User: What surface does this 74-residue minibinder cover on its target, a MarR family transcriptional regulator from Actinomycetota?

Target: MGFLLSQLGAANAKRFAEILAPVGLEPRQFAVLRHLAQAEGRSQQALADSLRIPPSRMVALIDELEERALVERRLNPDDRRARALFVTEAGREVLGRAMSLGMAHEGALCSVLRPGEREQLLDMLQRVAGSQGLQPGVHPELATGEPPPHP

Starting binder: PKLSREEVRRLLRRVFAGMGFDEDLSLEMYYIMYRKVPEADLRAYFRQQGLSDEQIDAILEVLKEAAEEYEAAQ

The two are predicted to dock like this:
């Protein structure tokens, strides 16, 4: 099983990056947009902590997304040092397109499964991932700049 | 709707867990699904999950209600 998980993980990560290319997103940019849409007004530091992205890398990612008008920074009137991050209407459009492509990919990936097996597989994968301390929506290989710490 | 709001939420959580993100969808995410993802794509995806047209209609109704709630809060 372990070797198959490694093969599937690598193949899926490569395919995911290819799927995002038509909307002009890298996987880390997608993760940032999706995470912000789940938690409005989050600070850049809170976002970096949640995604396990180094602060300097997060600054660069947010700058790239803001330059494309996909996110915006708003001043926090109670703390001028902390800026709240928001997804723009253009960011929501791009995220919707990315979700459509992701749904098509997920459907194709699971097309070889029998009825009900997709739900069973997901449940088993979630339990195994939980036993390993993996966080939902946080992919270690997307936290670039440094390799994962040695176990 | 034929399905409860909670049952629809569980189905949506399952769908998006496979995409590497999410235990609970925010209202903004429901808004994006309903307003920014083409309805034909949503229907095709849910049919591929084995859902009936009645179940898909119930899901879309919950998405619509959540999207309207999000819009009203803006």
């Amino acid at each position: 099983m372990g070797f198959l998980l490694s093969q599937l993980g690598a193949a899926n990560a490569k395919r995911f990056a290819e799927i995002l290319a038509p909307v002009g997103l890298e996987p880390r940019q997608f993760a940032v947009l999706r995470h912000l849409a789940q938690a409005e007004g989050r600070s850049q530091q809170a976002l970096a902590d949640s995604l396990r992205i180094p602060p300097s890398r997060m600054v660069a990612l947010i700058d790239e997304l803001e330059e494309r008008a996909l996110v915006e920074r708003r001043l926090n009137p109670d703390d001028r040092r902390a800026r709240a991050l928001f997804v723009t209407e253009a960011g929501r459009e791009v995220l919707g397109r990315a979700m459509s492509l992701g749904m098509a990919h997920e459907g194709a990936l699971c097309s070889v499964l029998r009825p009900g097996e997709r739900e069973q597989l997901l449940d088993m994968l979630q339990r195994v991932a939980g036993s390993q301390g993996l966080q939902p929506g946080v992919h270690p290989e997307l936290a670039t700049g440094e390799p994962p710490p040695h176990p | 709707p034929k399905l409860s709001r909670e049952e629809v939420r569980r189905l949506l959580r399952r769908v998006f867990a496979g995409m590497g993100f999410d235990e609970d969808l925010s209202l903004e995410m429901y808004y994006i699904m309903y307003r920014k993802v083409p309805e034909a794509d949503l229907r095709a995806y849910f049919r591929q999950q084995g859902l009936s047209d009645e179940q898909i209609d119930a899901i879309l109704e919950v998405l619509k209600e959540a999207a309207e709630e999000y819009e009203a809060a803006q």

Expert: It covers a mostly helical surface, with target Leu95, Met99 and Met103 forming a hydrophobic strip, Arg34, Ala37 and Gln38 alongside, and charged residues around the edges. Nothing here comes from an assay; a model predicts every structure and every effect on binding.

User: Binder Glu28 touches target Ala37 and Glu40 and forms a salt bridge with Arg92. Is serine in place of Glu28 an improvement?

Expert: Yes, a predicted improvement, and it enters the parent sequence, the best design so far. Serine hydrogen-bonds to the target's Ala37 backbone, and binder Tyr31 to target Glu89. These bonds may compensate for the lost bridge.

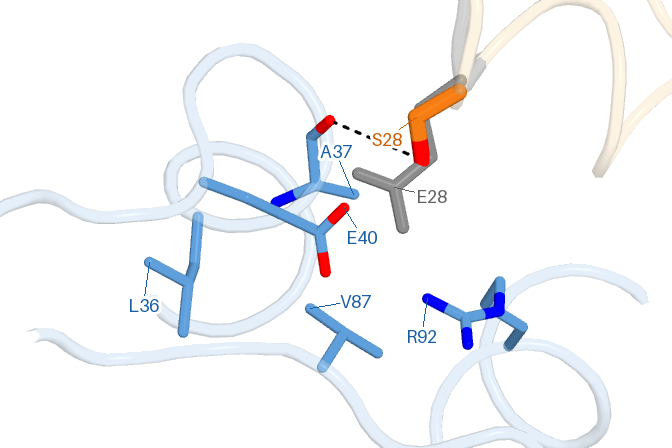
Serine (orange) in place of Glu28 (gray), near target Ala37, Glu40 and Arg92 (blue). Only one of the repeated predictions is pictured each time, with dashes for its possible hydrogen bonds; the discussion ignores those that don't recur across predictions.

User: Binder Ile32 rests on target Arg92 and Leu95. What happens to binding with valine in its place?

Expert: It likely stays put, so isoleucine remains. Valine reaches the same residues, suggesting the extra carbon adds little.

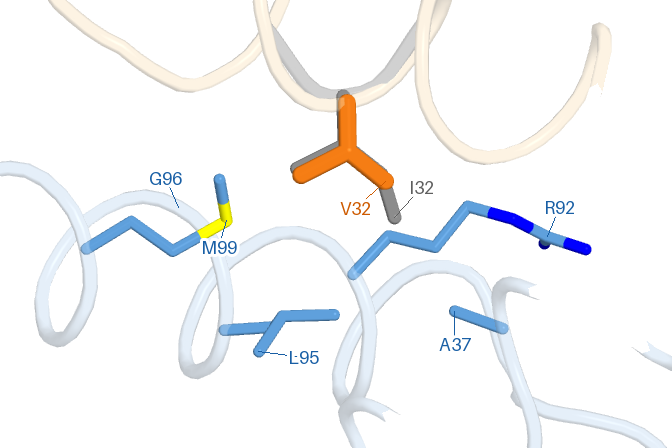
Valine in place of Ile32, near target Arg92 and Leu95.

User: Binder Tyr45 contacts target Met103 and Glu106, and binder Gln49 meets target Arg118. Is binding gained or reduced with phenylalanine in place of Tyr45 and arginine in place of Gln49?

Expert: Neither, as modelled, so the parent sequence stands. Phenylalanine keeps only Met103, while arginine pairs with Glu106 but approaches the positive Arg118. Gains and losses may cancel.

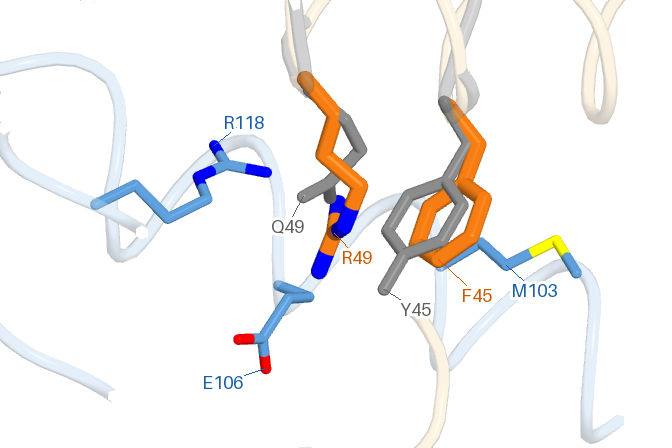
Phenylalanine and arginine in place of Tyr45 and Gln49, near target Met103, Glu106 and Arg118.

User: Binder Leu12 has no lasting target contact, and Gln48 grazes the target around Arg118. Would methionine in place of Leu12 and glutamate in place of Gln48 make the binder stickier?

Expert: Yes, it is predicted to be stickier, and both carry forward. Methionine stays off the target, while glutamate forms a salt bridge with Arg118. That pairing may help, but this step isolates neither substitution.

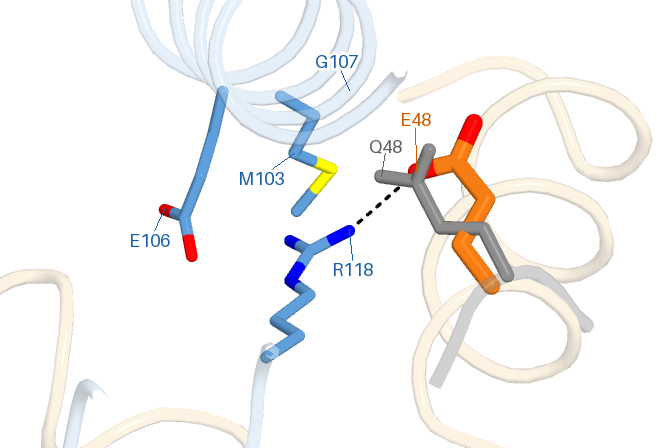
Glutamate in place of Gln48, near target Arg118.

User: Binder Leu11, in the first helix, makes no steady target contact. Does isoleucine in its place bind better?

Expert: Yes, computed binding goes up, and isoleucine joins the parent sequence. It makes no steady contact either, though binder Met19 gains target Glu106 and binder Gly20 bonds to target Arg34. The effect is presumably indirect.

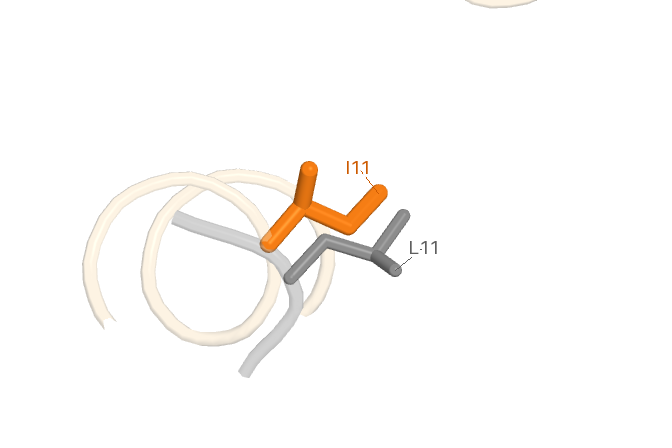
Isoleucine in place of Leu11, with no target residue nearby.

User: Binder Met29 lies against target Ala37, Gln38 and Met99. Will glutamate in its place engage the target more strongly?

Expert: No, less strongly in the prediction, so methionine stays. The binder shifts, and glutamate makes only a backbone hydrogen bond to Gln38. A charge probably suits this partly greasy site poorly.

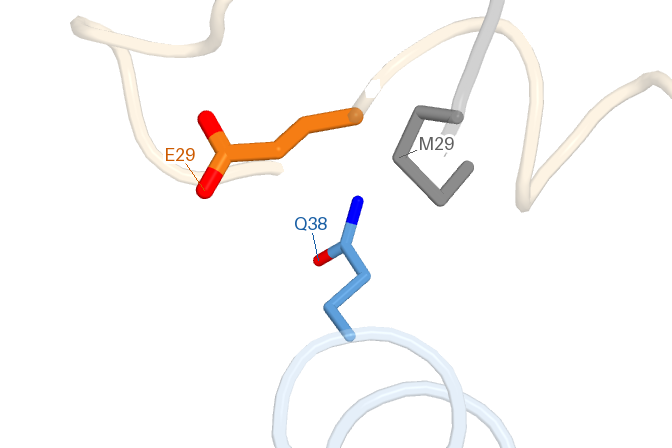
Glutamate in place of Met29, near target Gln38, with the old binder overlaid on the new pose.

User: Binder Leu25 brushes target Gln38, and binder Tyr45 covers target Met103 and Glu106. Is arginine in place of Leu25, with aspartate in place of Tyr45, an improvement?

Expert: No, a large predicted setback, and neither is kept. Arginine finds no stable partner; aspartate touches Met103 and pairs with target Arg118. Losing the ring may outweigh that bridge, though either substitution could be responsible.

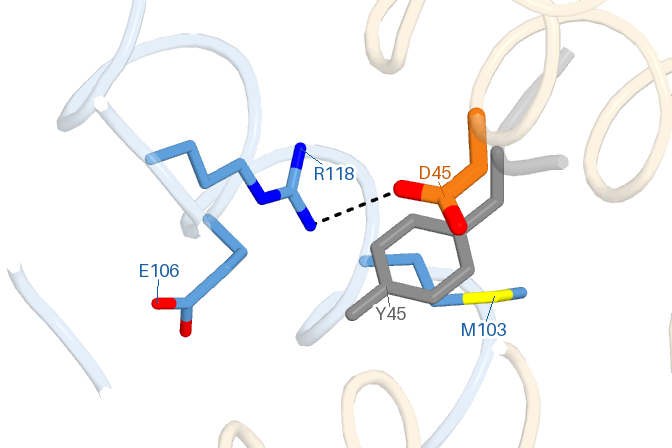
Aspartate in place of Tyr45, near target Met103, Glu106 and Arg118.

User: Binder Asp41 hydrogen-bonds to target Ser100, a turn from where binder Tyr45 meets target Met103. What happens with valine in place of Asp41 and phenylalanine in place of Tyr45?

Expert: Predicted binding falls sharply, and both are dropped. The binder docks differently, with valine on target Leu95 and phenylalanine on Met99, Ser100 and Met103. Phenylalanine is tolerated in the earlier pair, so suspicion falls on valine, without proof.

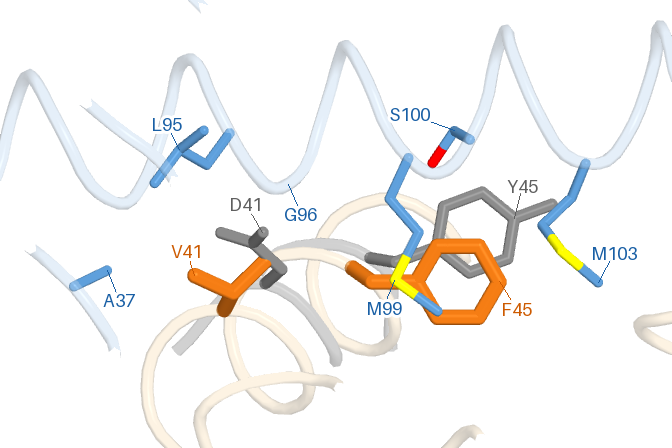
Valine and phenylalanine in place of Asp41 and Tyr45, near target Leu95, Ser100 and Met103, with the old binder overlaid on the new pose.

User: Binder Ser28 bonds to target Ala37, while binder Leu63 has no regular target partner. Is binding gained or reduced with glutamate in place of Ser28 and methionine in place of Leu63?

Expert: Neither; it is predicted to be unchanged, and the parent sequence stands. Glutamate again bridges to target Arg92 near the negative Glu40, and methionine stays off the interface. The contacts don't explain why undoing the serine substitution costs nothing here.

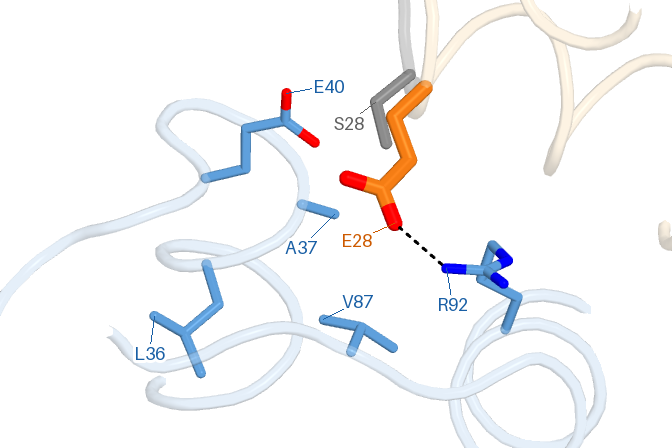
Glutamate in place of Ser28, near target Ala37, Glu40 and Arg92.

User: Binder Gly20 bonds through its backbone to target Arg34, and binder Lys36 pairs with target Glu89 and Glu93. Is tyrosine in place of each likely to make the binder stickier?

Expert: No, expected binding is unchanged, so neither stays. Tyr20 keeps the backbone bond and touches target Phe16 and Phe30, while Tyr36 trades the salt bridges for a hydrogen bond to Glu89. Added packing may offset lost charge pairing.

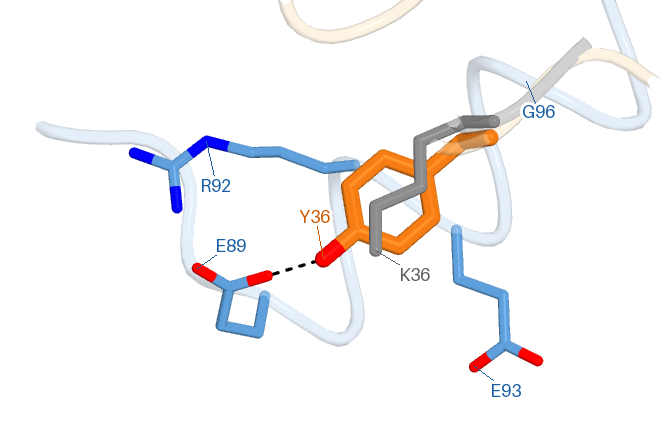
Tyrosine in place of Lys36, near target Glu89, Arg92 and Glu93.

User: Binder Ala44, in the third helix, lacks a steady target contact. Does lysine in its place bind better?

Expert: No, modelled binding stays about the same, and alanine remains. Lysine finds no partner either, which probably explains it.

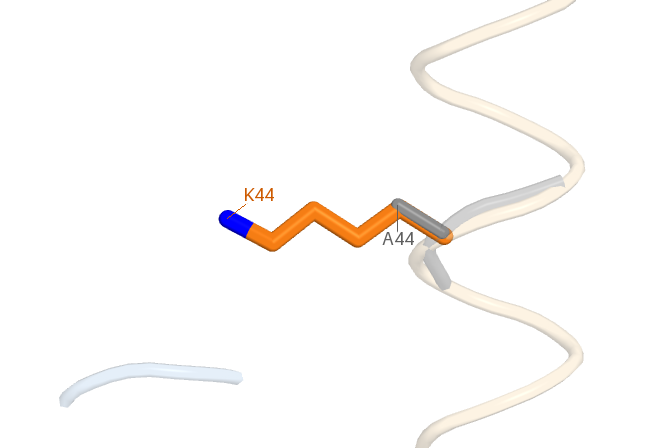
Lysine in place of Ala44, with no target residue nearby.

User: Binder Met19 lies on target Gly102, Met103 and Glu106 and bonds to Arg34; binder Asp41 bonds to target Ser100. Will lysine in place of Met19 and threonine in place of Asp41 engage more strongly?

Expert: No, far less strongly by prediction, and both are discarded. The binder shifts, and neither new residue holds a contact. Lost hydrophobic packing and lost hydrogen bonding may both contribute.

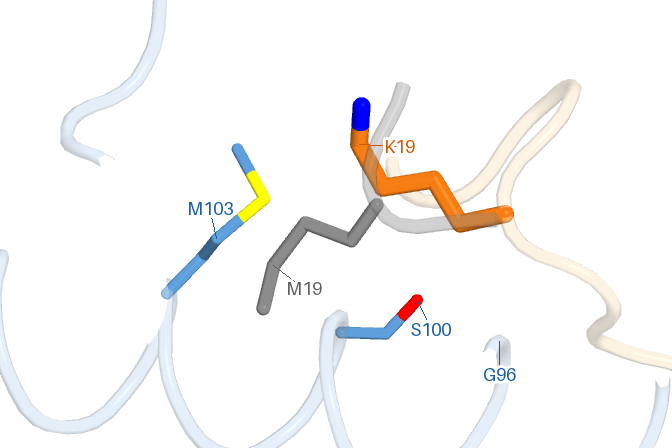
Lysine in place of Met19, with target Ser100 and Met103 and the old binder overlaid on the new pose.

User: Binder Gly18, in a loop, skims target Glu106 and Leu122. Is histidine in its place an improvement?

Expert: No, it is predicted to be far worse, so glycine stays. Histidine presses against both residues, but hydrogen bonds to target Arg34 and Gln38 are lost elsewhere. The loop may need glycine's small size or flexibility.

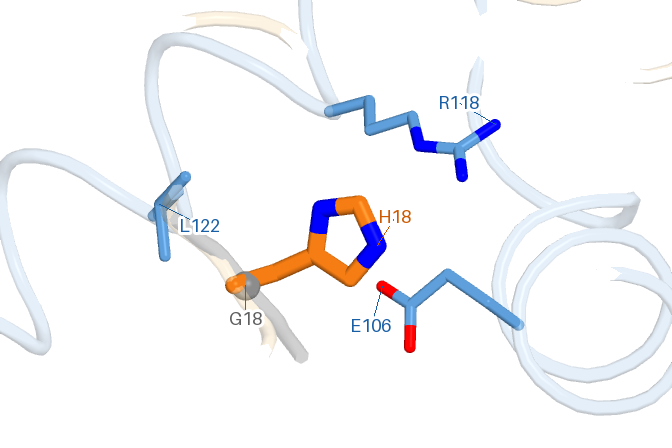
Histidine in place of Gly18, near target Glu106 and Leu122.

User: Binder Phe21 sits against target Arg34 and Met99. What happens with threonine in its place?

Expert: Expected binding drops steeply, and phenylalanine is retained. Threonine hardly reaches the target, and neighbouring hydrogen bonds disappear. The ring probably both fills space and braces the loop.

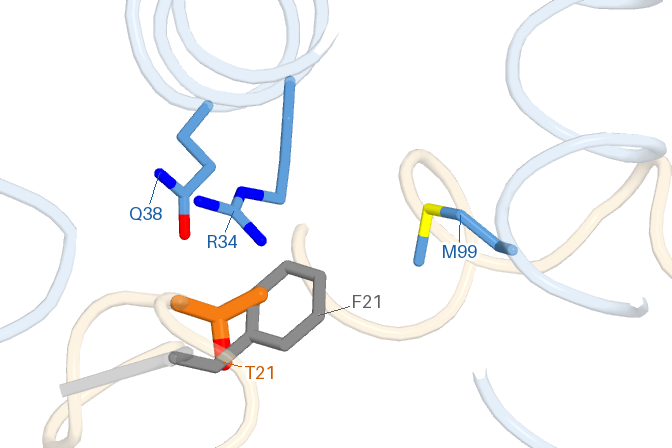
Threonine in place of Phe21, near target Arg34, Gln38 and Met99.

User: Binder Glu48 now only grazes the target around Arg118, while binder Tyr70 hydrogen-bonds to target Glu40 and Arg92. Is binding gained or reduced with tyrosine in place of Glu48 and aspartate in place of Tyr70?

Expert: Greatly reduced, as computed, so neither is kept. No reliable bound arrangement emerges, so contacts cannot tell us why.

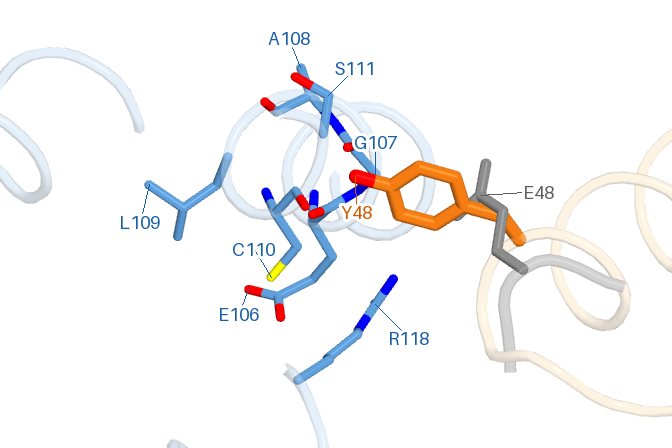
Tyrosine in place of Glu48, overlaid on the earlier pose near target Gly107 and Arg118.

User: Binder Leu42 leans on target Met103. Would phenylalanine in its place be stickier?

Expert: No, the prediction is unchanged, and leucine stays. The ring only brushes Met103, suggesting some latitude in packing here.

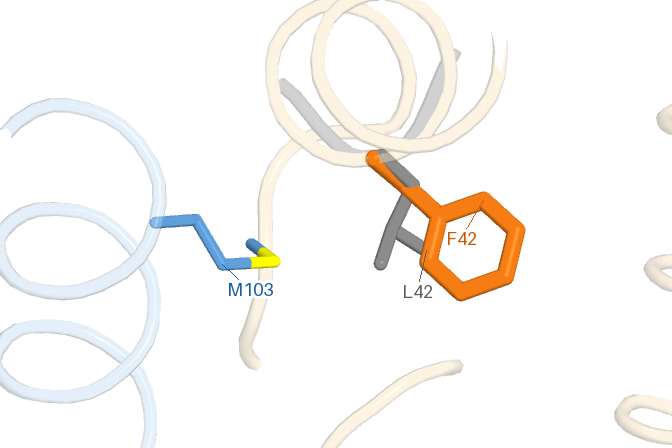
Phenylalanine in place of Leu42, near target Met103.

User: Binder Ser28 hydrogen-bonds to the target's Ala37 backbone. Does glycine in its place bind better?

Expert: No, it is predicted to bind worse, so serine remains. Glycine scarcely touches Ala37; losing the hydroxyl, and perhaps loosening the helix, could explain the decline.

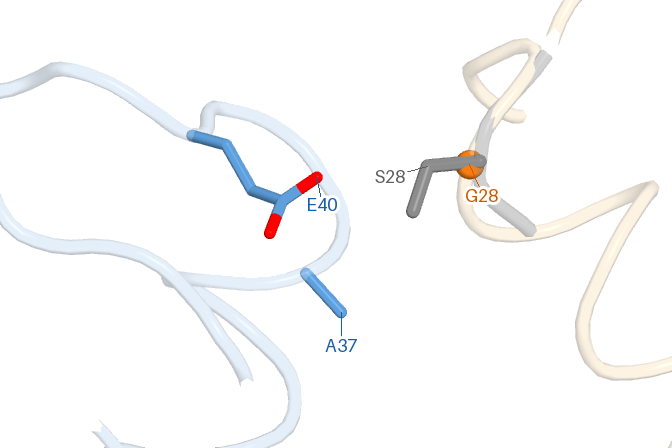
Glycine in place of Ser28, near target Ala37 and Glu40.

User: Binder Met33 nestles against target Met99. Will glutamine in its place engage more strongly?

Expert: No, much less strongly in the model, and methionine stays. Glutamine meets target Gln38 instead, and binder Asp24 and Ser26 lose backbone bonds to that residue. A polar amide probably cannot replace the hydrophobic contact.

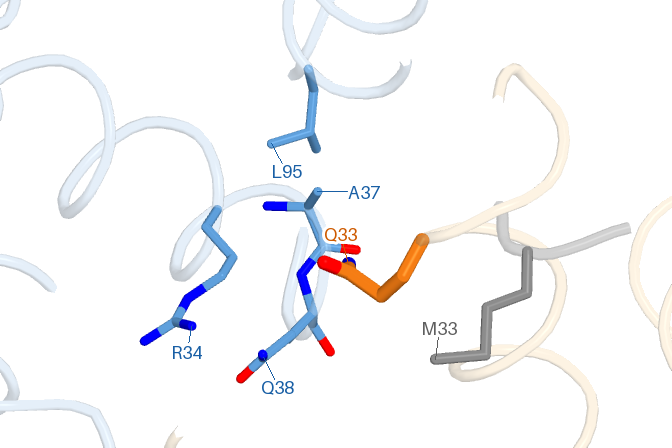
Glutamine in place of Met33, near target Gln38, with the old binder overlaid on the new pose.

User: Binder Met19 covers target Gly102, Met103 and Glu106, and binder Ser26 hydrogen-bonds with target Gln38. Is tyrosine in place of Met19, with arginine in place of Ser26, an improvement?

Expert: No, predicted binding is far worse, and both are rejected. Tyrosine lies on target Met99 and bonds to the Met103 backbone, while arginine keeps only part of the bonding to Gln38. Either larger side chain might disturb the loop's fit.

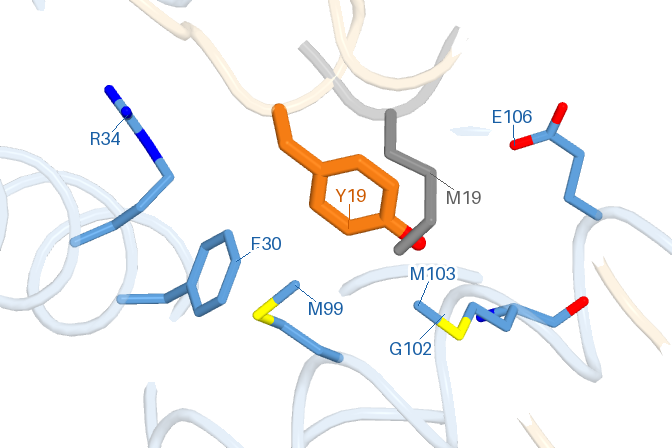
Tyrosine in place of Met19, near target Arg34, Met99 and Met103.

User: Which design is best overall, and what does this target want?

Expert: The best is predicted to bind far better than the start. It carries isoleucine in place of Leu11, methionine in place of Leu12, serine in place of Glu28 and glutamate in place of Gln48.

Its sequence: PKLSREEVRRIMRRVFAGMGFDEDLSLSMYYIMYRKVPEADLRAYFREQGLSDEQIDAILEVLKEAAEEYEAAQ

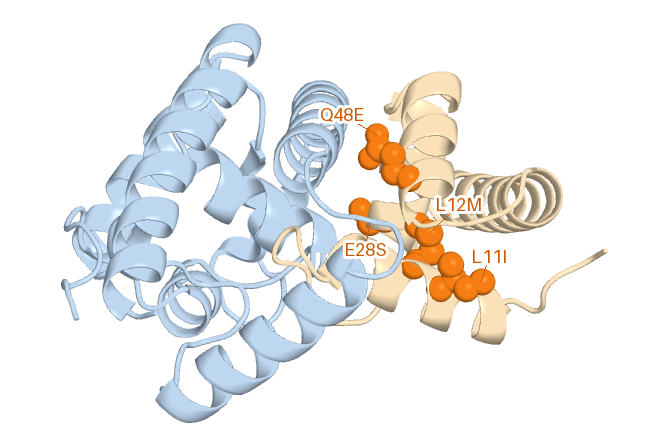
The final complex, with the target pale blue, the binder pale orange and the substituted side chains as orange spheres.

The predictions favor hydrophobic or aromatic side chains over target Met99 and Met103, supplied by binder Phe16, Met19, Phe21, Met29, Met33, Leu42 and Tyr45. Single substitutions make the clearest case for Phe21, Met29 and Met33. Around these, they favor small hydrogen-bonding residues: binder Ser28 for target Ala37 and, judging only from paired substitutions, binder Ser26 and Asp41 for target Gln38 and Ser100. Away from the interface, they prefer isoleucine at binder position 11.

They disfavor polar or charged replacements in the hydrophobic patch and bulk at binder Gly18. An added contact or salt bridge is no guarantee of better predicted binding, especially when it disturbs the binder loop's hold on target Arg34 and Gln38.